Reading a nanobody interface on a DUF448 domain protein

The target is a DUF448 domain-containing protein from Brevibacterium paucivorans, and the chain used here may be only one domain of it. The binder is a nanobody, a single antibody domain that makes most of its contacts through three loops, CDR1, CDR2 and CDR3. Every structure and outcome below is computed, not measured, so real binding could turn out differently.

Target sequence: MCVGCRKVEPTSKLSRFVSVQGSLTADTQRTLPGRGMWIHPTQACWKTARKKNAFARALRVRNLEVPDLPITESS

Starting nanobody sequence: QVQLQESGGGLVQAGGSLRLSCAVSGITASIVYMYWYRQAPGKQRELVAIIFGDFLIDYADSAKGRFTISRDNTKNTVYLQMDNLKPEDTAVYYCNARWNYRSYWGQGTQVTVSS

The two are predicted to dock like this:
């Protein structure tokens, strides 16, 4: 299930991410151990998941470093 | 030893183009959070672009439609293609890598756009 839109998809349509030493990490080769999260490889699903703070929750970690994406446009 | 080295800056007339390069060593650019920042004289440093993983790219509003961030994984190098340059794009441009709660910066490269 995509953590952004919550739709069930084959893993072939999704991208896997994991936590490595507390940093959100793309598992592009699908070789990294541990709990993964799956998301559509789209900006829309990423933005939705980021807004819902879904990454740390899906990976079941208390703290998670994430990139500054989307770029904050306030001011 | 993580090192970032920017290159490709220079003087260009308005409407022109430049391609900045950020050569990365000591970490893998495709894994970490790679950013371009810029700082104009008398202004605060601002985030221009980010690339993360295979599909995650974003731009500040000032760069959208004119700048393109990309990465060559075989060279471990990140690029910023800057098209339709304007005098307000004049700044020192910095490459930044962030991962494992650490942040790494290059020395910067000067971009000057004349009218």

Both chains are numbered sequentially from their first residue. The site on the target mixes several surfaces. F17, I39, W46, L69, P70 and I71 offer greasy side chains. The stretch from V20 to T28 offers small or polar side chains and backbone groups open to hydrogen bonds. E65 and D68 add negative charge. In the starting model, CDR2 lies over the greasy part, CDR3 runs along V20 to S23 and E65, and CDR1 reaches L24, E65 and D68.

Trial 1 makes three replacements: Y to V at position 33 in CDR1, and W to F at position 99 and N to S at position 100 in CDR3. The new design is predicted to bind better than the start, and all three are carried forward. V33 keeps only P67 of the contacts Y33 had, losing L24, E65 and V66. F99 stays on V20 and S23 and adds Q21. S100 keeps a backbone hydrogen bond to S23 but loses those to Q21 and E65. Nearby, I31 gains T25 and A26. With so much lost as well as gained, the contacts don't explain the improvement, and no single replacement can claim it.

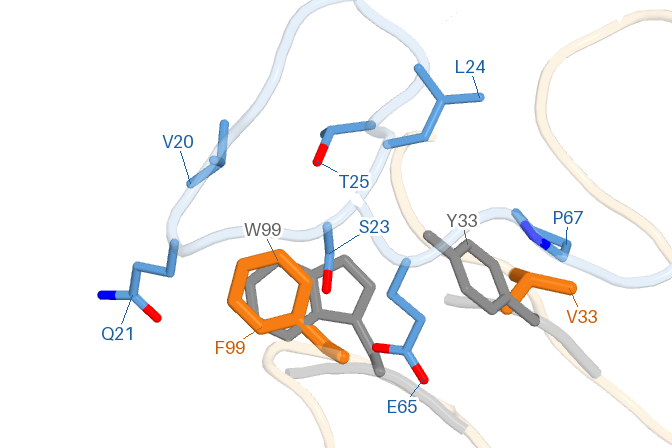
Close-up of Y33V and W99F, with the old side chains gray, the new ones orange, and target residues V20, Q21, S23, L24, T25, E65 and P67 blue. In every panel, a dashed line is a polar contact in that particular model; the text goes by what most predictions agree on, which may be fewer bonds.

Trial 2 replaces S with L at position 30 in CDR1, Y with M at position 59 in CDR2, and F with Q at position 99. The result is expected to be a much weaker binder, so the reference stays. In the reference, S30 and Y59 only graze the target, while F99 lies against V20, Q21 and S23. The model finds no reliable placement for the changed design, so its new contacts can't be read. Losing the aromatic ring at 99 to a polar side chain is a likely contributor, though not an isolated one.

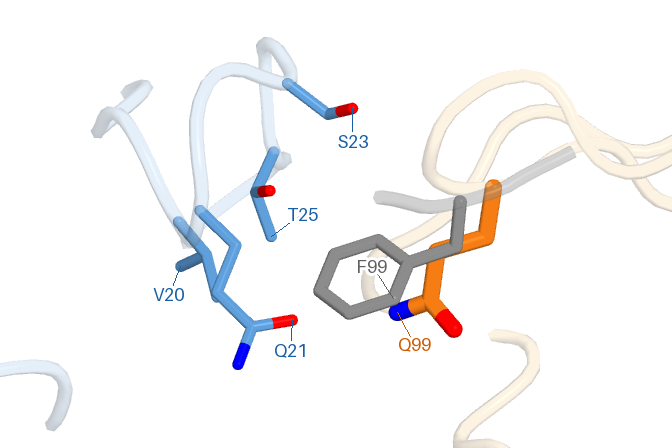
Close-up of F99Q, with target residues V20, Q21, S23 and T25.

Trial 3 replaces G with W at position 53 and D with G at position 54, both in CDR2. This design is predicted to bind far worse, and the reference is kept. G53 sits lightly by A26 and T28, and D54 touches T28. Again the predicted placement is too uncertain to interpret. One plausible reason is size: tryptophan is very large for a spot held by glycine.

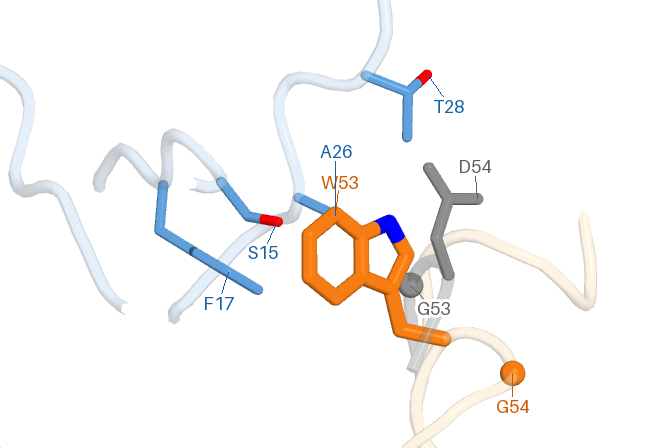
Close-up of G53W and D54G, with target residues S15, F17, A26 and T28.

Trial 4 replaces S with G at position 30 and G with Y at position 53. Compared with the reference, which remains in place, it is expected to be a far weaker binder. Y53 does make new contacts, with F17, A26 and T28, while G30 has no lasting contact. Meanwhile I31 loses A26, and F52 loses T25 and A26. The bulk of Y53 may be displacing its neighbors, so that new contacts come at the expense of old ones.

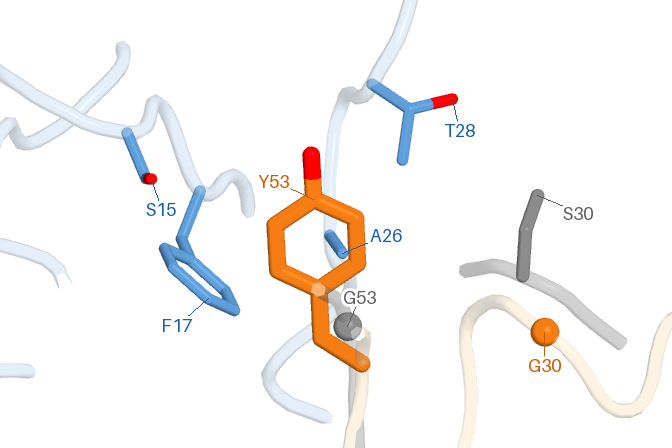
Close-up of S30G and G53Y, with target residues S15, F17, A26 and T28.

Trial 5 replaces I with L at position 31, D with L at position 58 in CDR2, and F with W at position 99. Predicted binding is about the same, and the reference does not change. L31 keeps T25 and the backbone hydrogen bond to A26. L58 gives up P70 and a hydrogen bond to the backbone of I71, but gains Q43. W99 keeps V20 and S23 and loses Q21. Small gains and losses elsewhere seem to balance, and tryptophan, like phenylalanine, is aromatic.

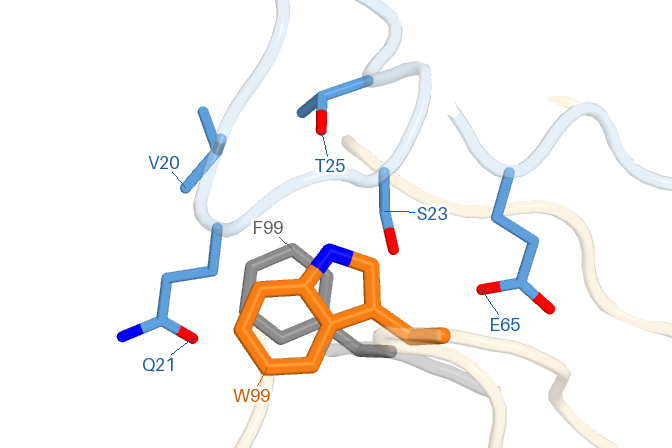
Close-up of F99W, with target residues V20, Q21, S23, T25 and E65.

Trial 6 replaces G with T at position 53 and Y with I at position 59. The modelled outcome is a much weaker binder, and the reference stands. T53 now touches F17, and I59 grazes I71 just as Y59 did. The visible damage is next door: I31 loses its contact and backbone hydrogen bond with A26, and F52 loses A26. Even a modest side chain at 53 may disturb this crowded region.

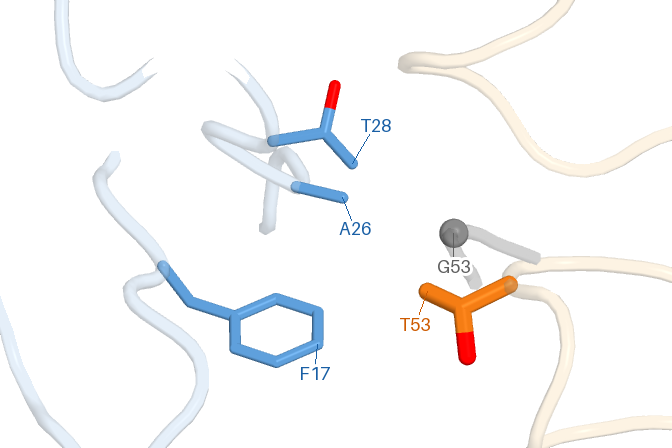
Close-up of G53T, with target residues F17, A26 and T28.

Trial 7 replaces G with W at position 53 and Y with R at position 59. It is predicted to bind far worse than the reference, which is retained. This time W53 is clearly placed, with a hydrogen bond to S15 and contacts to S15, F17, A26, T28 and P41. R59 finds no stable partner, L47 and I50 lose I71, and F52 loses L24. Many new contacts at 53 therefore don't guarantee a better prediction; the large ring may cost more around it than it brings.

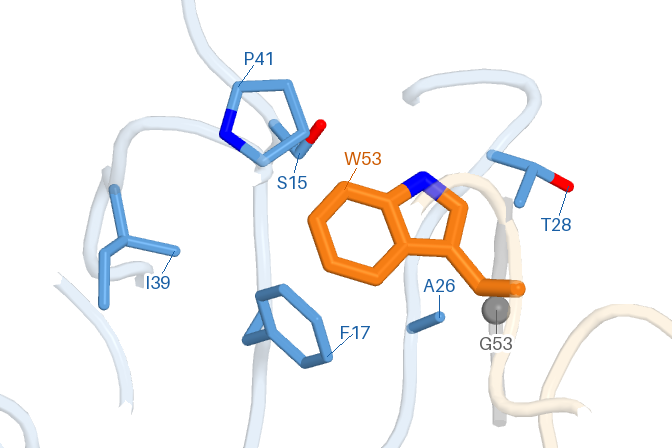
Close-up of G53W, with target residues S15, F17, A26, T28, I39 and P41.

Trial 8 replaces R with I at position 98 and F with L at position 99, neighbors in CDR3. The design is expected to bind much more weakly, and neither replacement is kept. In the reference, R98 forms a salt bridge with E65 while F99 covers V20, Q21 and S23. The new placement is not dependable enough to show contacts. Isoleucine has no charge to pair with E65, which probably hurts, but the loss of the ring at 99 may matter too.

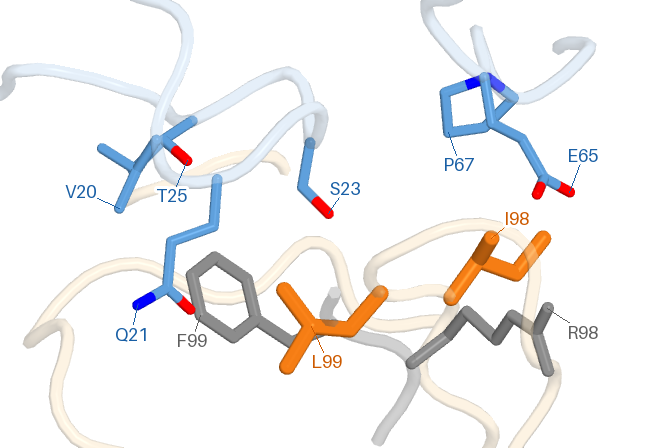
Close-up of R98I and F99L, with target residues V20, Q21, S23, T25, E65 and P67.

Trial 9 replaces S with N at position 100 and Y with N at position 101, also in CDR3. It is predicted to bind worse, a plain drop rather than a collapse, and the reference is unchanged. N100 gains a hydrogen bond to Q21 and keeps its backbone bond to S23. N101, however, only skims S23 and E65, whereas Y101 contacts G22 and E65 and hydrogen-bonds to both. The likely weak point is asparagine's small side chain at 101, which can't cover what tyrosine does.

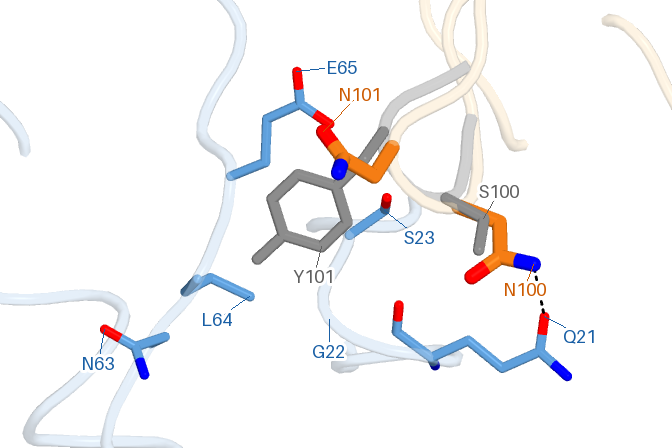
Close-up of S100N and Y101N, with target residues Q21, G22, S23, N63, L64 and E65.

Trial 10 replaces F with R at position 55 in CDR2, F with L at position 99, and Y with F at position 101. The outcome is a far weaker predicted binder, so the reference holds. F55 rests against S15, F17, P41 and T42, but R55 keeps only P41. L99 retains just a faint touch on S23. F101 loses the hydrogen bond to the backbone of G22, yet keeps its contacts with G22 and E65 and adds N63. A charged side chain is probably a poor substitute for a ring beside F17, though the trial can't separate positions 55 and 99.

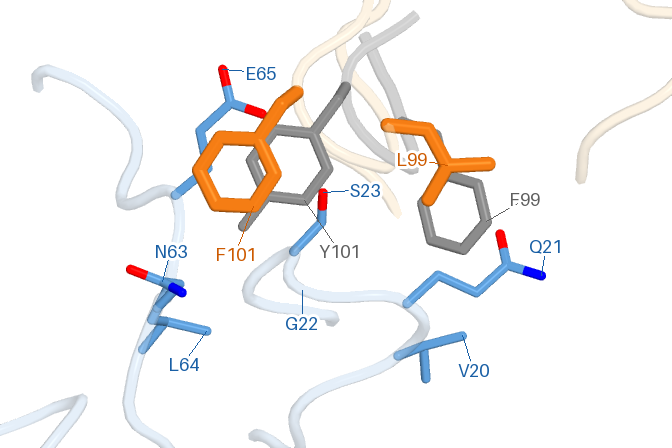
Close-up of F99L and Y101F, with target residues V20, Q21, G22, S23, N63, L64 and E65.

Trial 11 replaces D with Q at position 58 and Y with F at position 101. Binding is predicted to be essentially unchanged, and the reference remains. Q58 keeps its hydrogen bond to the backbone of I71 and adds one to Q43, while losing P70. F101 makes the same contacts as in trial 10. Since it comes here without a penalty, the ring at 101 seems to matter more than its hydroxyl, and trial 10's large drop more likely traces to position 55, 99 or both.

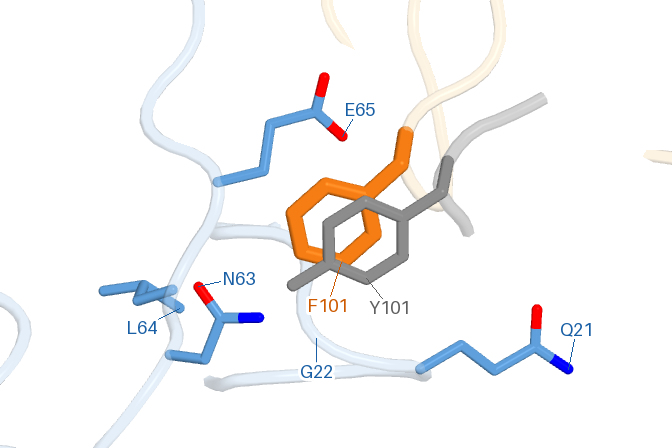
Close-up of Y101F, with target residues Q21, G22, N63, L64 and E65.

Trial 12 replaces S with G at position 30, L with W at position 56, and I with L at position 57, the last two in CDR2. It is expected to be a much weaker binder, and the reference is kept. W56 leaves W46 for P41, T42 and Q43, though it stays on L69. L57 loses the backbone hydrogen bond to Q43, and G30 still grazes A26 and T28. Tryptophan's greater size may be what shifts this stretch, but the three replacements can't be told apart.

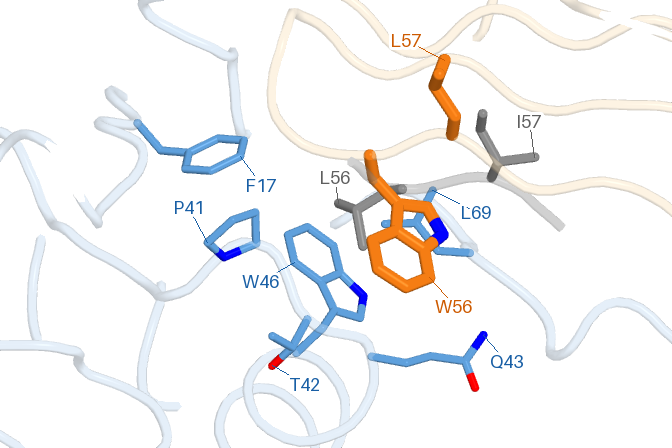
Close-up of L56W and I57L, with target residues F17, P41, T42, Q43, W46 and L69.

Trial 13 replaces I with E at position 31 and F with Y at position 52 in CDR2. The design is predicted to bind better, and both replacements join the reference. E31 keeps T25 and the backbone hydrogen bond to A26, and exchanges A26's side chain for L32. Y52 stays on F17, W46 and P67, gives up several lesser neighbors, and gains a hydrogen bond to the backbone of L24. That bond, which phenylalanine can't make, may help, but the share due to E31 is unknown.

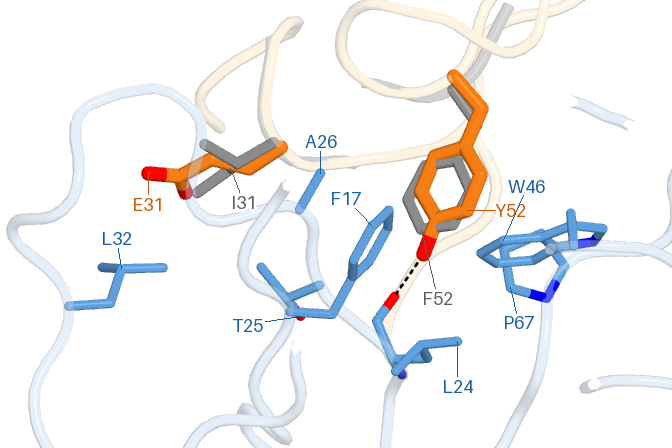
Close-up of I31E and F52Y, with target residues F17, L24, T25, A26, L32, W46 and P67.

Trial 14 replaces D with N at position 54, F with P at position 55, and Y with W at position 101. Predicted binding is far worse, and the reference carries on as it was. F55 now reaches S15, F17, I39, P41, T42 and W46, a large share of the greasy contact. The model can't place the altered design with confidence. Proline has no aromatic ring to cover that patch, which is a probable cause, though D54 and Y101 also change.

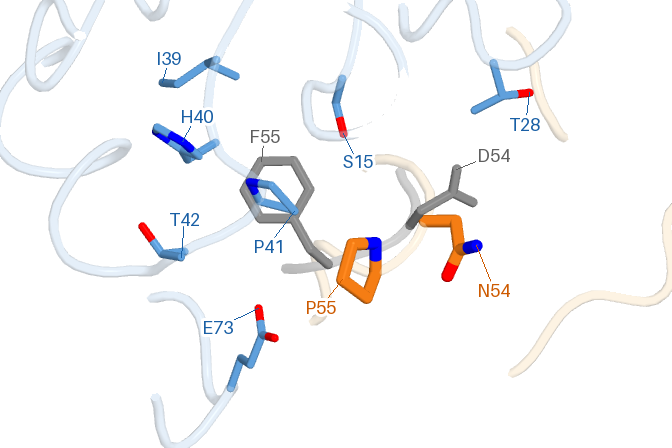
Close-up of D54N and F55P, with target residues S15, T28, I39, H40, P41, T42 and E73.

Trial 15 replaces S with D at position 30, F with M at position 99, and Y with P at position 101. The design is expected to be a far weaker binder, and none of this is kept. The nanobody sits differently on the target. D30 and P101 have no stable contacts, and M99 lightly touches T25, A26 and T28 instead of V20, Q21 and S23. Two aromatic anchors in CDR3 are gone at once, which may be why the original placement is lost.

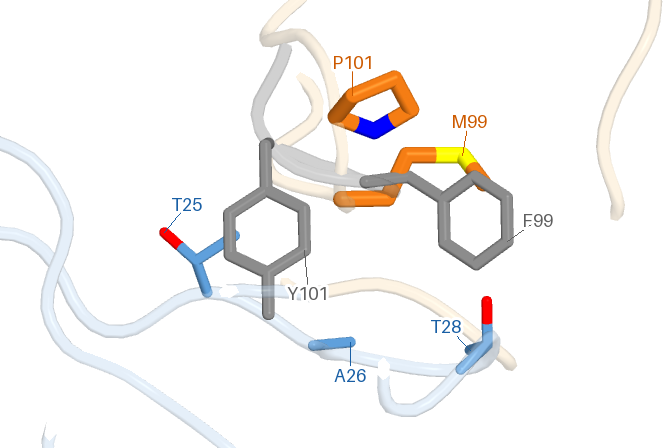
Close-up of F99M and Y101P, with the old binder laid onto the new pose and target residues T25, A26 and T28.

Trial 16 replaces Y with F at position 52, D with E at position 54, and Y with R at position 101. It is predicted to bind much worse than the reference, which stays. F52 regains L24 and T25 but loses the hydrogen bond to L24's backbone. E54 still touches T28. R101 loses G22 and its bonds to E65, forming others to S23 and the backbone of N63. Arginine's lack of a ring at 101 is a reasonable suspect, but the other two replacements can't be cleared.

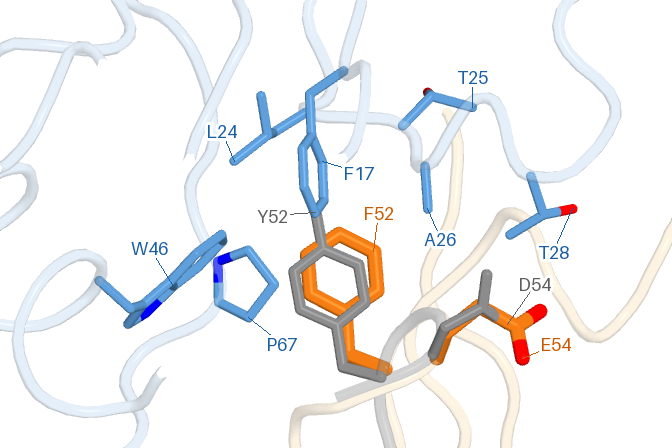
Close-up of Y52F and D54E, with target residues F17, L24, T25, A26, T28, W46 and P67.

Trial 17 replaces E with F at position 31 and F with L at position 55. The modelled result is a much weaker binder, and the reference is retained. F31 keeps every contact E31 had, with T25, L32 and the backbone of A26. L55 holds on to P41 alone, and I57 loses its backbone hydrogen bond to Q43. Suspicion therefore falls on 55, where leucine is greasy but lacks the flat ring.

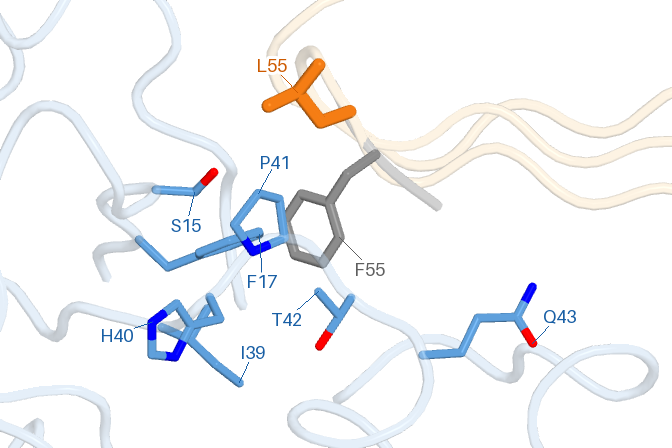
Close-up of F55L, with target residues S15, F17, I39, H40, P41, T42 and Q43.

The overall best is thus the design from trial 13, which carries V33, F99, S100, E31 and Y52 and is predicted to bind far better than the start.

Final nanobody sequence: QVQLQESGGGLVQAGGSLRLSCAVSGITASEVVMYWYRQAPGKQRELVAIIYGDFLIDYADSAKGRFTISRDNTKNTVYLQMDNLKPEDTAVYYCNARFSYRSYWGQGTQVTVSS

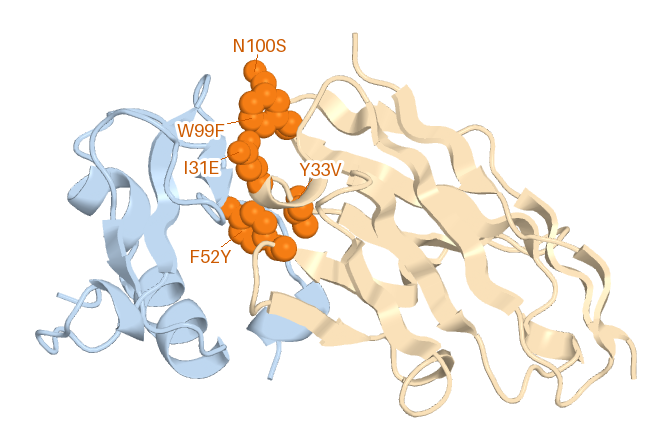
The whole final complex, with the target pale blue, the binder pale orange, and the side chains that differ from the start shown as orange spheres.

Taken together, the predictions favor a binder that covers the greasy patch with aromatic rings and meets the neighboring strand with hydrogen bonds. Position 55 wants phenylalanine against F17, P41 and W46; arginine, proline and leucine all appear in designs that fall far behind. Position 99 wants an aromatic side chain over V20 and S23. Phenylalanine and tryptophan both serve, while glutamine, leucine and methionine appear only in much weaker designs. Position 101 favors tyrosine or phenylalanine beside G22 and E65, and asparagine, arginine and proline are best avoided. Tryptophan there remains unclear, since it was tried only alongside a change at 55.

At 52, tyrosine is the favored choice, resting on F17 and W46 while bonding to L24's backbone. At 98, a positive charge facing E65 looks worth keeping, on the evidence of one combined trial. Glycine at 53 should stay: tryptophan, tyrosine and threonine all accompany large predicted losses, even when they add contacts. D54 is also safest left alone, though its replacements never came singly. Position 58 is more forgiving, as leucine and glutamine both pass without clear harm, and position 31 accepts isoleucine, leucine or glutamate, with glutamate in the best design. The broader lesson is to judge a replacement by what its neighbors keep as well as by what it touches itself.